Researcher: The target is a CopC domain-containing protein from Caulobacterales.

Target sequence: MPIKIKTQRTGRAVLMSVGLLCASFAMAQAHTMERAVSIASNAVLQTAPETFTVSYVHPARFGSVQLRTATGETVPIRYQPPANATTTFTIPLPKLAPDSYRLTWRVIAEDGHVMTGNVTFTIARR

Starting minibinder: GEEFPPQLSKEGRKYLDAFVEVMQRTDDPDRAAEAYASFIARNDPDVDPKELLRELRAYFRRLYAQ

Predicted complex (target, then binder):
Amino acid sequence: MPIKIKTQRTGRAVLMSVGLLCASFAMAQAHTMERAVSIASNAVLQTAPETFTVSYVHPARFGSVQLRTATGETVPIRYQPPANATTTFTIPLPKLAPDSYRLTWRVIAEDGHVMTGNVTFTIARR
Amino acid sequence: GEEFPPQLSKEGRKYLDAFVEVMQRTDDPDRAAEAYASFIARNDPDVDPKELLRELRAYFRRLYAQ
């Protein structure tokens, strides 16, 4: 997490960066409840979705996303995120076989704090 | 309105951009810490990179563990 401290100016990057990262981590706890997702956690879907969308009240920068199967196998995602802060991230998903999945993502608010989310979902066998 | 200031100084945005790039480049917390420590050391020559790296490793390990 970058220096967020509104750029504390006393100037030695080591102490400022670490202190800022810790403070911003605490602020991230306050902001994670303000999001909407296109796949609800614990959803059971009859058709594999082509995308996952998450939206936030305030603009954020995209950090990372990982998708794993129930046995922990990583499923690659190819996503080219927006260059600038935005409120909505639409992540393309690979073709998903029937299985249970956990999707974890991280975005960074414009003040530097990180917001982490996850959902689990199942694609039903027919 | 905004509940928190969304704007950083030009210097703060430089560090934020580097942090975002590091997170997008790797999901390994130790590699992320090394990359961000290298960025900081290039931009502040008075920094001791060994001490910085120790703190950043702890941070990225917590972050990536959720």

Modeller: The structures and all effects on binding discussed here come from computation, and none is measured.

Researcher: What does P5W do, in the loop near the binder's N-terminus?

Modeller: It is predicted to weaken binding. Pro5 only grazes the target's Asp111, whereas tryptophan rests against it, and the binder shifts its pose. The large ring may be awkward to accommodate, or the loop may depend on proline's rigidity. The starting design remains the parent sequence, the one each candidate is built from and compared with.

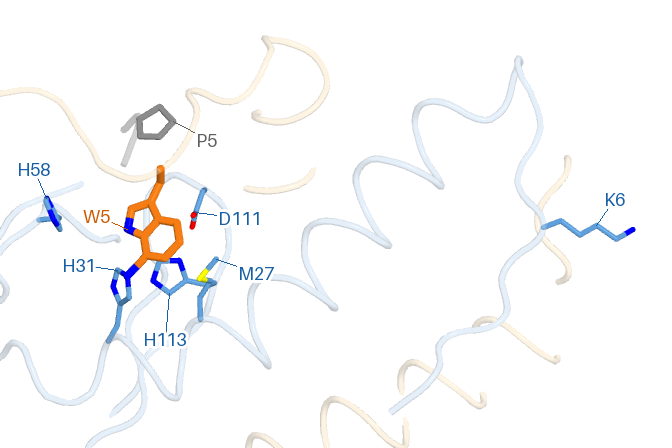
P5W near the target's Asp111 and His113, with the old side chain in gray, the new one in orange and target residues in blue. Each close-up shows one of several predicted models, with close polar atoms joined by dashes; the text follows the consensus of the predictions, so the two can differ.

Researcher: And F4I, in the same loop?

Modeller: This candidate is predicted to bind worse. Phe4 lies against the target's His31 and His58, while isoleucine keeps only a faint touch on His58. The pose moves, and the binder's Val47 loses the target's Val14. A short, branched side chain probably cannot replace a flat ring against those histidines, so Phe4 stays.

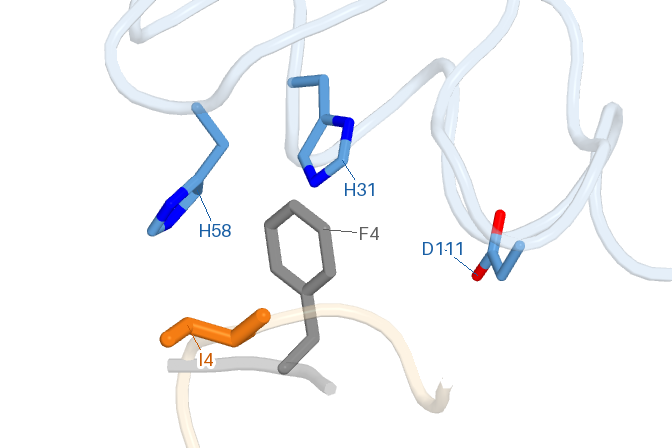
F4I with the target's His31, His58 and Asp111.

Researcher: How about E11F in helix 1 together with L63V in helix 4?

Modeller: Predicted binding is improved, and this candidate becomes the parent sequence. Position 11 has no lasting contact with the target as either glutamate or phenylalanine. At position 63, valine keeps the backbone hydrogen bond to the target's Arg106 but gives up leucine's side-chain packing against Arg106 and Val114.

The pose shifts as well. The binder's Arg13 now meets the target's Asp111, while its Val47 and Tyr59 leave the target's Val14 and Leu21. The benefit may come from the binder settling differently, but neither mutation can be credited separately.

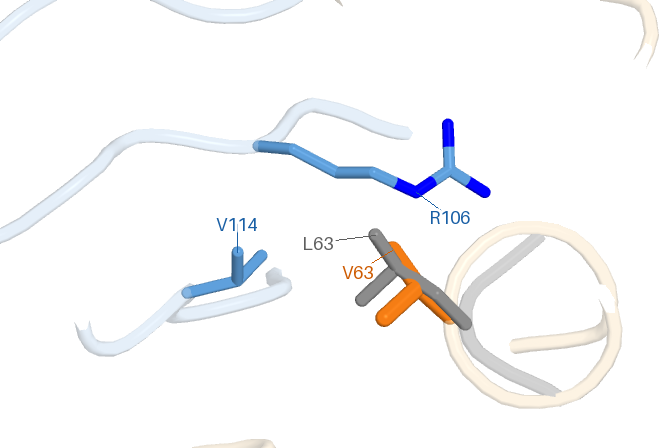
L63V beside the target's Arg106 and Val114.

Researcher: What happens with R13K in helix 1 and M23L in helix 2?

Modeller: The pair is predicted to diminish binding sharply and is not kept. Lysine preserves the positive charge but hardly reaches the target's Asp111, which Arg13 leans on. Met23 spans the target's Arg106 and Ile108, whereas leucine retains only Ile108. Both swaps look conservative, yet each thins a contact, and either could account for the loss.

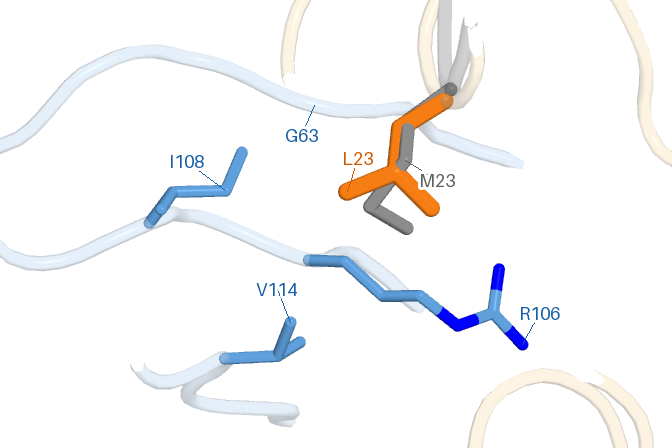
M23L with the target's Gly63, Arg106, Ile108 and Val114.

Researcher: Back in the N-terminal loop, what about F4M?

Modeller: It is predicted to boost binding, so Met4 joins Phe11 and Val63 in the parent sequence. By this stage Phe4 is no longer against the histidines and merely brushes the target's Gly112. Methionine makes no consistent contact at all, so the contacts do not explain the gain. The earlier isoleucine mutation removed a ring that was engaged, whereas this one removes a ring that is nearly idle.

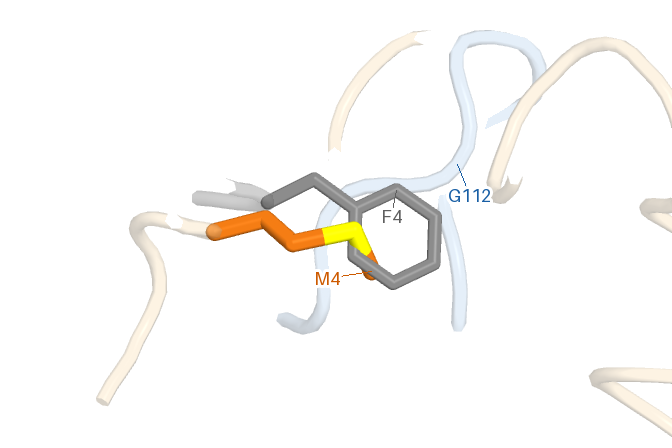
F4M near the target's Gly112.

Researcher: What does G12A do in helix 1?

Modeller: Predicted binding is essentially unchanged. Gly12 skims the target's Asp111 and Gly112, and alanine's methyl group settles against Gly112. The binder's Met23 also picks up the target's Val114. There seems to be room for a methyl beside this target loop, but filling it brings no clear advantage, and the parent sequence keeps glycine.

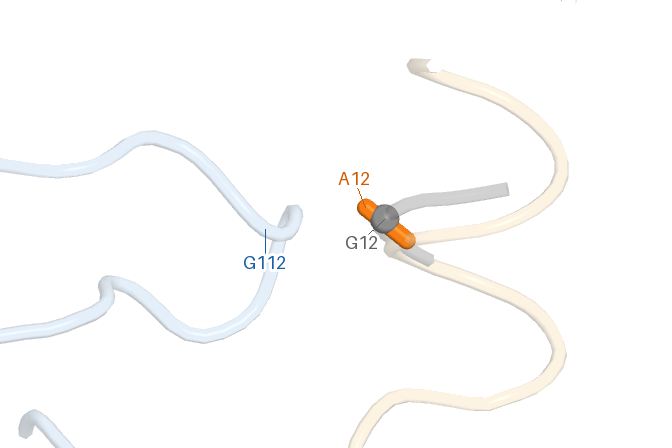
G12A next to the target's Gly112.

Researcher: And M4S combined with L16Y, in helix 2?

Modeller: That candidate is predicted to bind far worse and is dropped. Leu16 rests against the target's Glu110. Tyrosine spreads over Arg61, Ile108, Ala109, Glu110 and Gly112 and hydrogen bonds to the Ile108 backbone, while Ser4 lightly touches the target's Gly112 and His113.

The pose changes, with the binder's Met23 reaching Val114 and its Tyr64 reaching Arg106, but Arg13 comes away from Asp111. The bulky ring may win its contacts by displacing the binder, although serine could share the blame. A longer list of contacts need not mean a better fit.

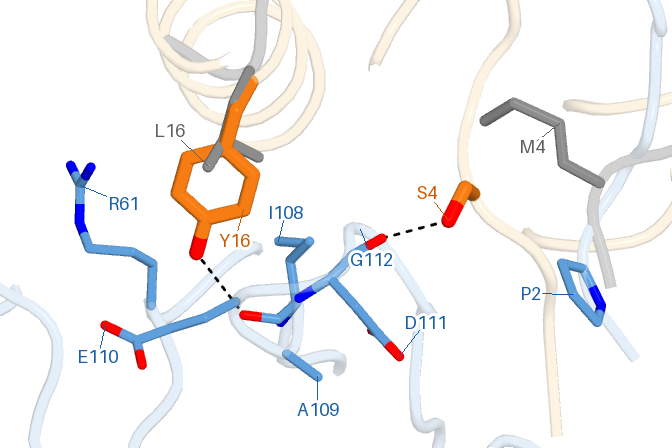
L16Y and M4S, with the old binder laid onto the new pose, near the target's Arg61 and Ile108 through Gly112.

Researcher: How do F19M and Q24R fare, both in helix 2?

Modeller: Together they are predicted to be harmless, though no better than the parent sequence, which stays. Phe19 covers the target's Ile108 and Val114, and methionine holds only Ile108. Arg24 preserves glutamine's hydrogen bond to the target's Phe62 backbone and its contact with Gly63. It adds a hydrogen bond to the Pro82 backbone and packing against Pro81, but brings a positive charge close to the target's Arg61.

Elsewhere, the binder's Met4 gains His113, and its Leu16 gains Arg61 and Ile108. Gains and losses may be cancelling, so neither mutation is shown to be neutral alone.

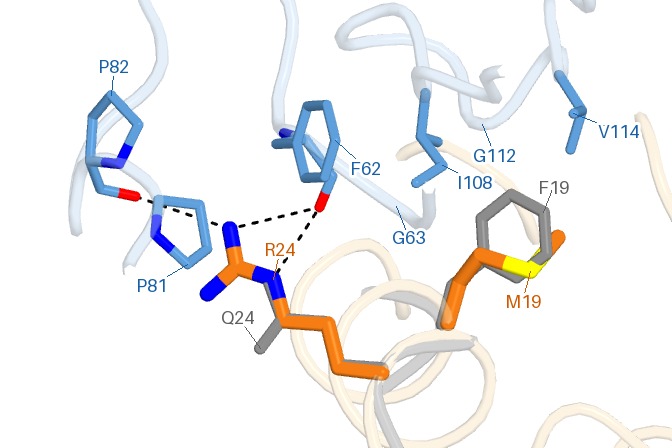
Q24R and F19M, with the old binder laid onto the new pose, among the target's Phe62, Gly63, Pro81, Pro82, Ile108 and Val114.

Researcher: What about L16V by itself?

Modeller: Predicted binding is greatly reduced, so Leu16 stays. Valine loses the contact with the target's Glu110 and only grazes Arg61 and Ile108. It is a carbon shorter than leucine and probably cannot reach across the gap. Its branching next to the backbone also suits a helix less well.

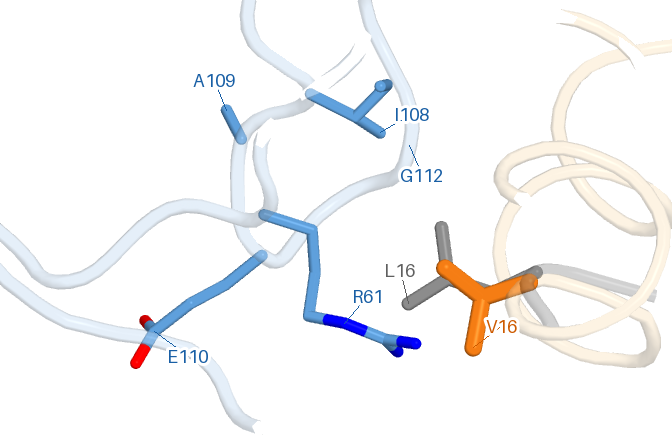
L16V with the target's Arg61, Ile108, Ala109 and Glu110.

Researcher: What comes of E2A near the N-terminus, with R13P?

Modeller: Predicted binding stays about level, and neither mutation is carried forward. Glu2 has only glancing contact with the target's His113 and Val114, which alanine loses. Proline at position 13 sits against Asp111, as arginine does. That suggests a positive charge is not essential here, and that touching Asp111 may matter more. Proline is also often tolerated near the start of a helix.

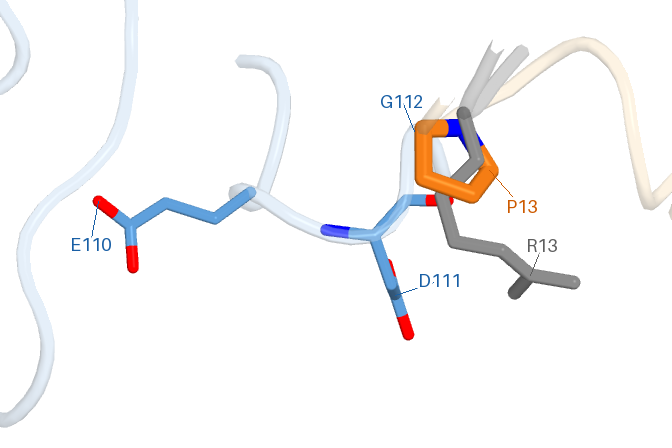
R13P beside the target's Glu110, Asp111 and Gly112.

Researcher: Suppose L16V is paired with G12L?

Modeller: The combination is predicted to be very harmful and is set aside. Leu12 makes firmer contact with the target's Gly112 than glycine does, but Val16 again loses Glu110 and just brushes Arg61. L16V alone already carries a large predicted penalty, so this says little about Leu12, except that it does not rescue the candidate.

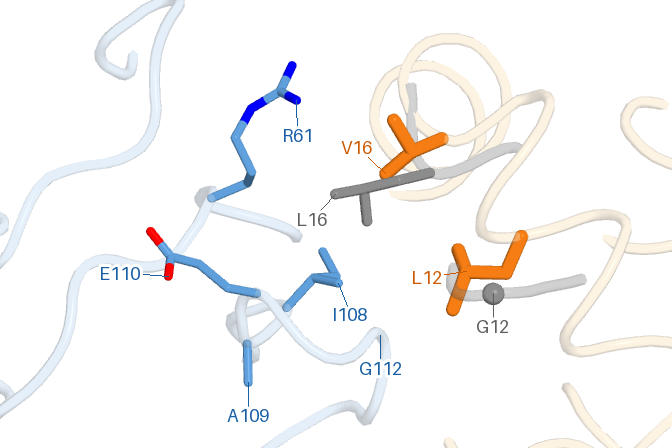
L16V and G12L near the target's Arg61, Glu110 and Gly112.

Researcher: And S9A, in helix 1?

Modeller: It is predicted to be harmless, with no clear gain, so the parent sequence keeps serine. Ser9 has a marginal contact with the target's Asp111 that alanine lacks, and the binder's Tyr64 gains one with Arg106. The serine hydroxyl appears to contribute little to the interface.

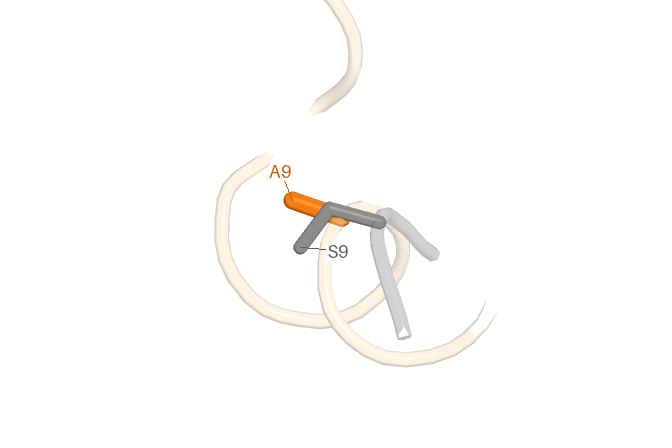
S9A, with no target residue close enough to be drawn.

Researcher: What is the effect of L16R together with V63A?

Modeller: They are predicted to weaken binding severely, and both are discarded. Arg16 still meets the target's Glu110, but it also lies against Arg61, where like charges could offset any attraction to the glutamate. At the binder's position 63, the backbone hydrogen bond moves from the target's Arg106 to Thr116, and the binder's Gln66 loses its own hydrogen bond to Thr116.

New packing of Met23 and Tyr59 against the target's Val114, and of Tyr64 against Arg106, does not make up the difference. Both sites are disturbed, so the cost cannot be assigned to one.

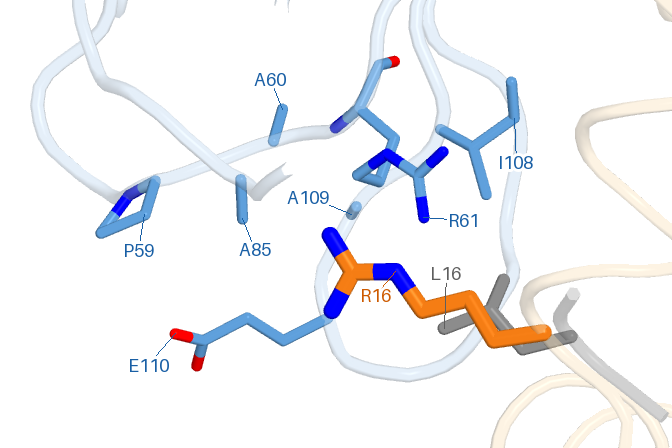
L16R among the target's Arg61, Ile108, Ala109 and Glu110.

Researcher: How does L16M compare?

Modeller: It is predicted to bind worse, though the drop is smaller than with valine. Methionine keeps the target's Glu110 and adds Arg61 and Ile108. Meanwhile the binder's Met23 gains Val114, and its Val20 loses Ile108. The longer, more flexible chain may intrude on its neighbour's packing. Leucine stays, apparently having enough reach without crowding.

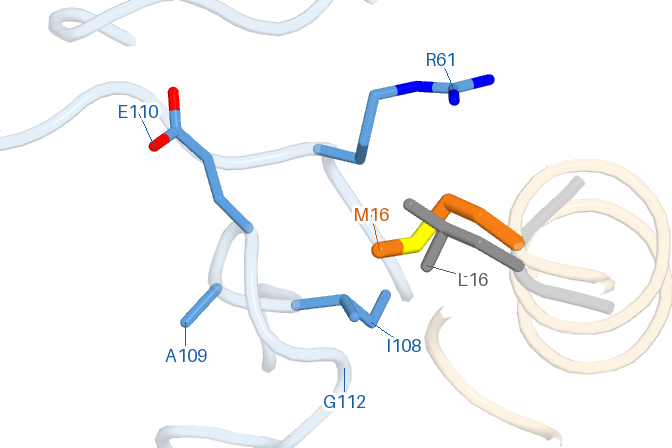
L16M with the target's Arg61, Ile108 and Glu110.

Researcher: What about V63H, in helix 4?

Modeller: It is predicted to be strongly harmful, so valine stays. Val63 makes a backbone hydrogen bond to the target's Arg106, but with histidine the binder has no reliable modelled placement, and no new contacts can be described. A larger, polar ring may fit poorly against these target strands, though that is only a guess.

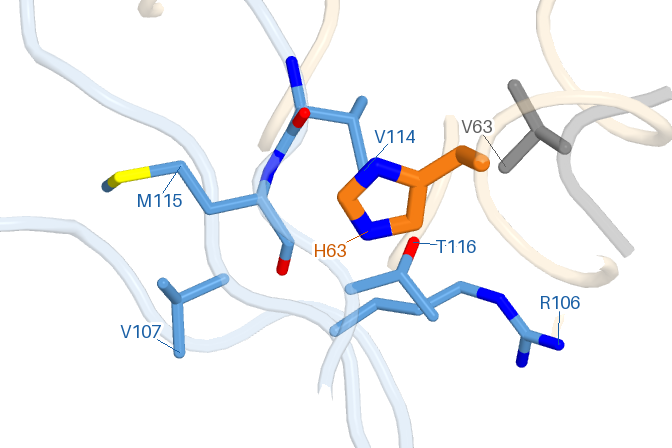
V63H, laid onto the earlier design's pose, near the target's Arg106, Val114 and Thr116.

Researcher: And M23L with V63L?

Modeller: Predicted binding is reduced, and the parent sequence stands. Leu23 again keeps the target's Ile108 and loses Arg106. Leu63 touches Val114 but lacks valine's backbone hydrogen bond to Arg106, while the binder's Glu3 gains the target's His113. Both mutations withdraw from Arg106, a plausible cause, though their shares cannot be separated.

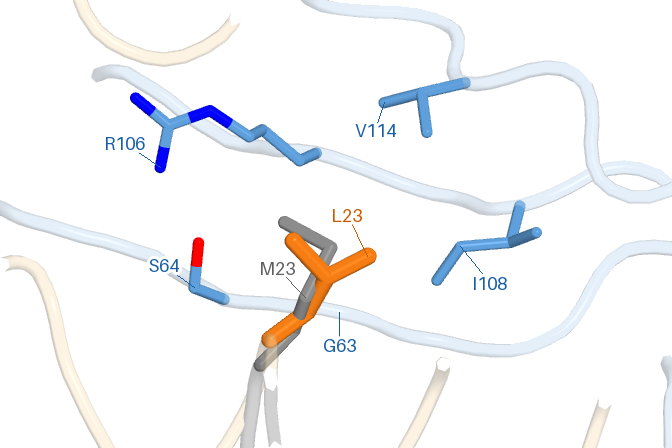
M23L near the target's Gly63, Ser64, Arg106 and Ile108.

Researcher: Which design comes out best overall?

Modeller: The one carrying F4M, E11F and L63V. It is predicted to bind far better than the starting design, and its interface is modelled with confidence.

Final sequence: GEEMPPQLSKFGRKYLDAFVEVMQRTDDPDRAAEAYASFIARNDPDVDPKELLRELRAYFRRVYAQ

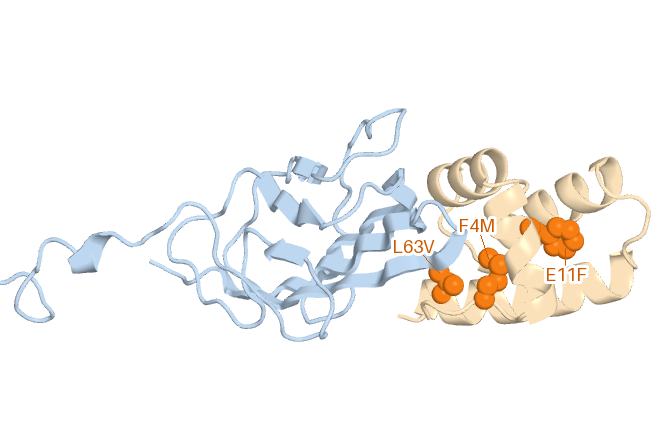
The final complex, with the target in pale blue, the binder in pale orange and side chains that differ from the start as orange spheres.

Researcher: So what does this target want from a binder?

Modeller: The predictions favor a helix 2 that lays hydrophobic side chains across the target's strands: Phe19 against Ile108 and Val114, Val20 against Arg61 and Ile108, and Met23 reaching both Arg106 and Ile108. Polar residues flank them, with Asp17 forming a salt bridge to the target's Arg61 and Gln24 hydrogen bonding to the Phe62 backbone. Asp17 and Val20 are never varied, so their roles rest on contacts alone.

The clearest preference is for leucine at binder position 16, against the target's Glu110. Position 13 seems to need contact with Asp111 more than charge. At the C-terminal end, the predictions favor a compact Val63 with its backbone bonded to the target's Arg106, and Gln66 bonded to Thr116. In the final pose, methionine is preferred to phenylalanine at position 4, while alanine at 9 or 12 makes little difference.

They disfavor tryptophan at position 5, histidine at 63, and valine or methionine at 16. Tyrosine or arginine at 16 and leucine at 23 also look risky, although each appears only alongside another mutation. Extra contacts are no reason to keep a mutation, especially when existing ones to the target's Arg106, Ile108 or Asp111 are lost in exchange.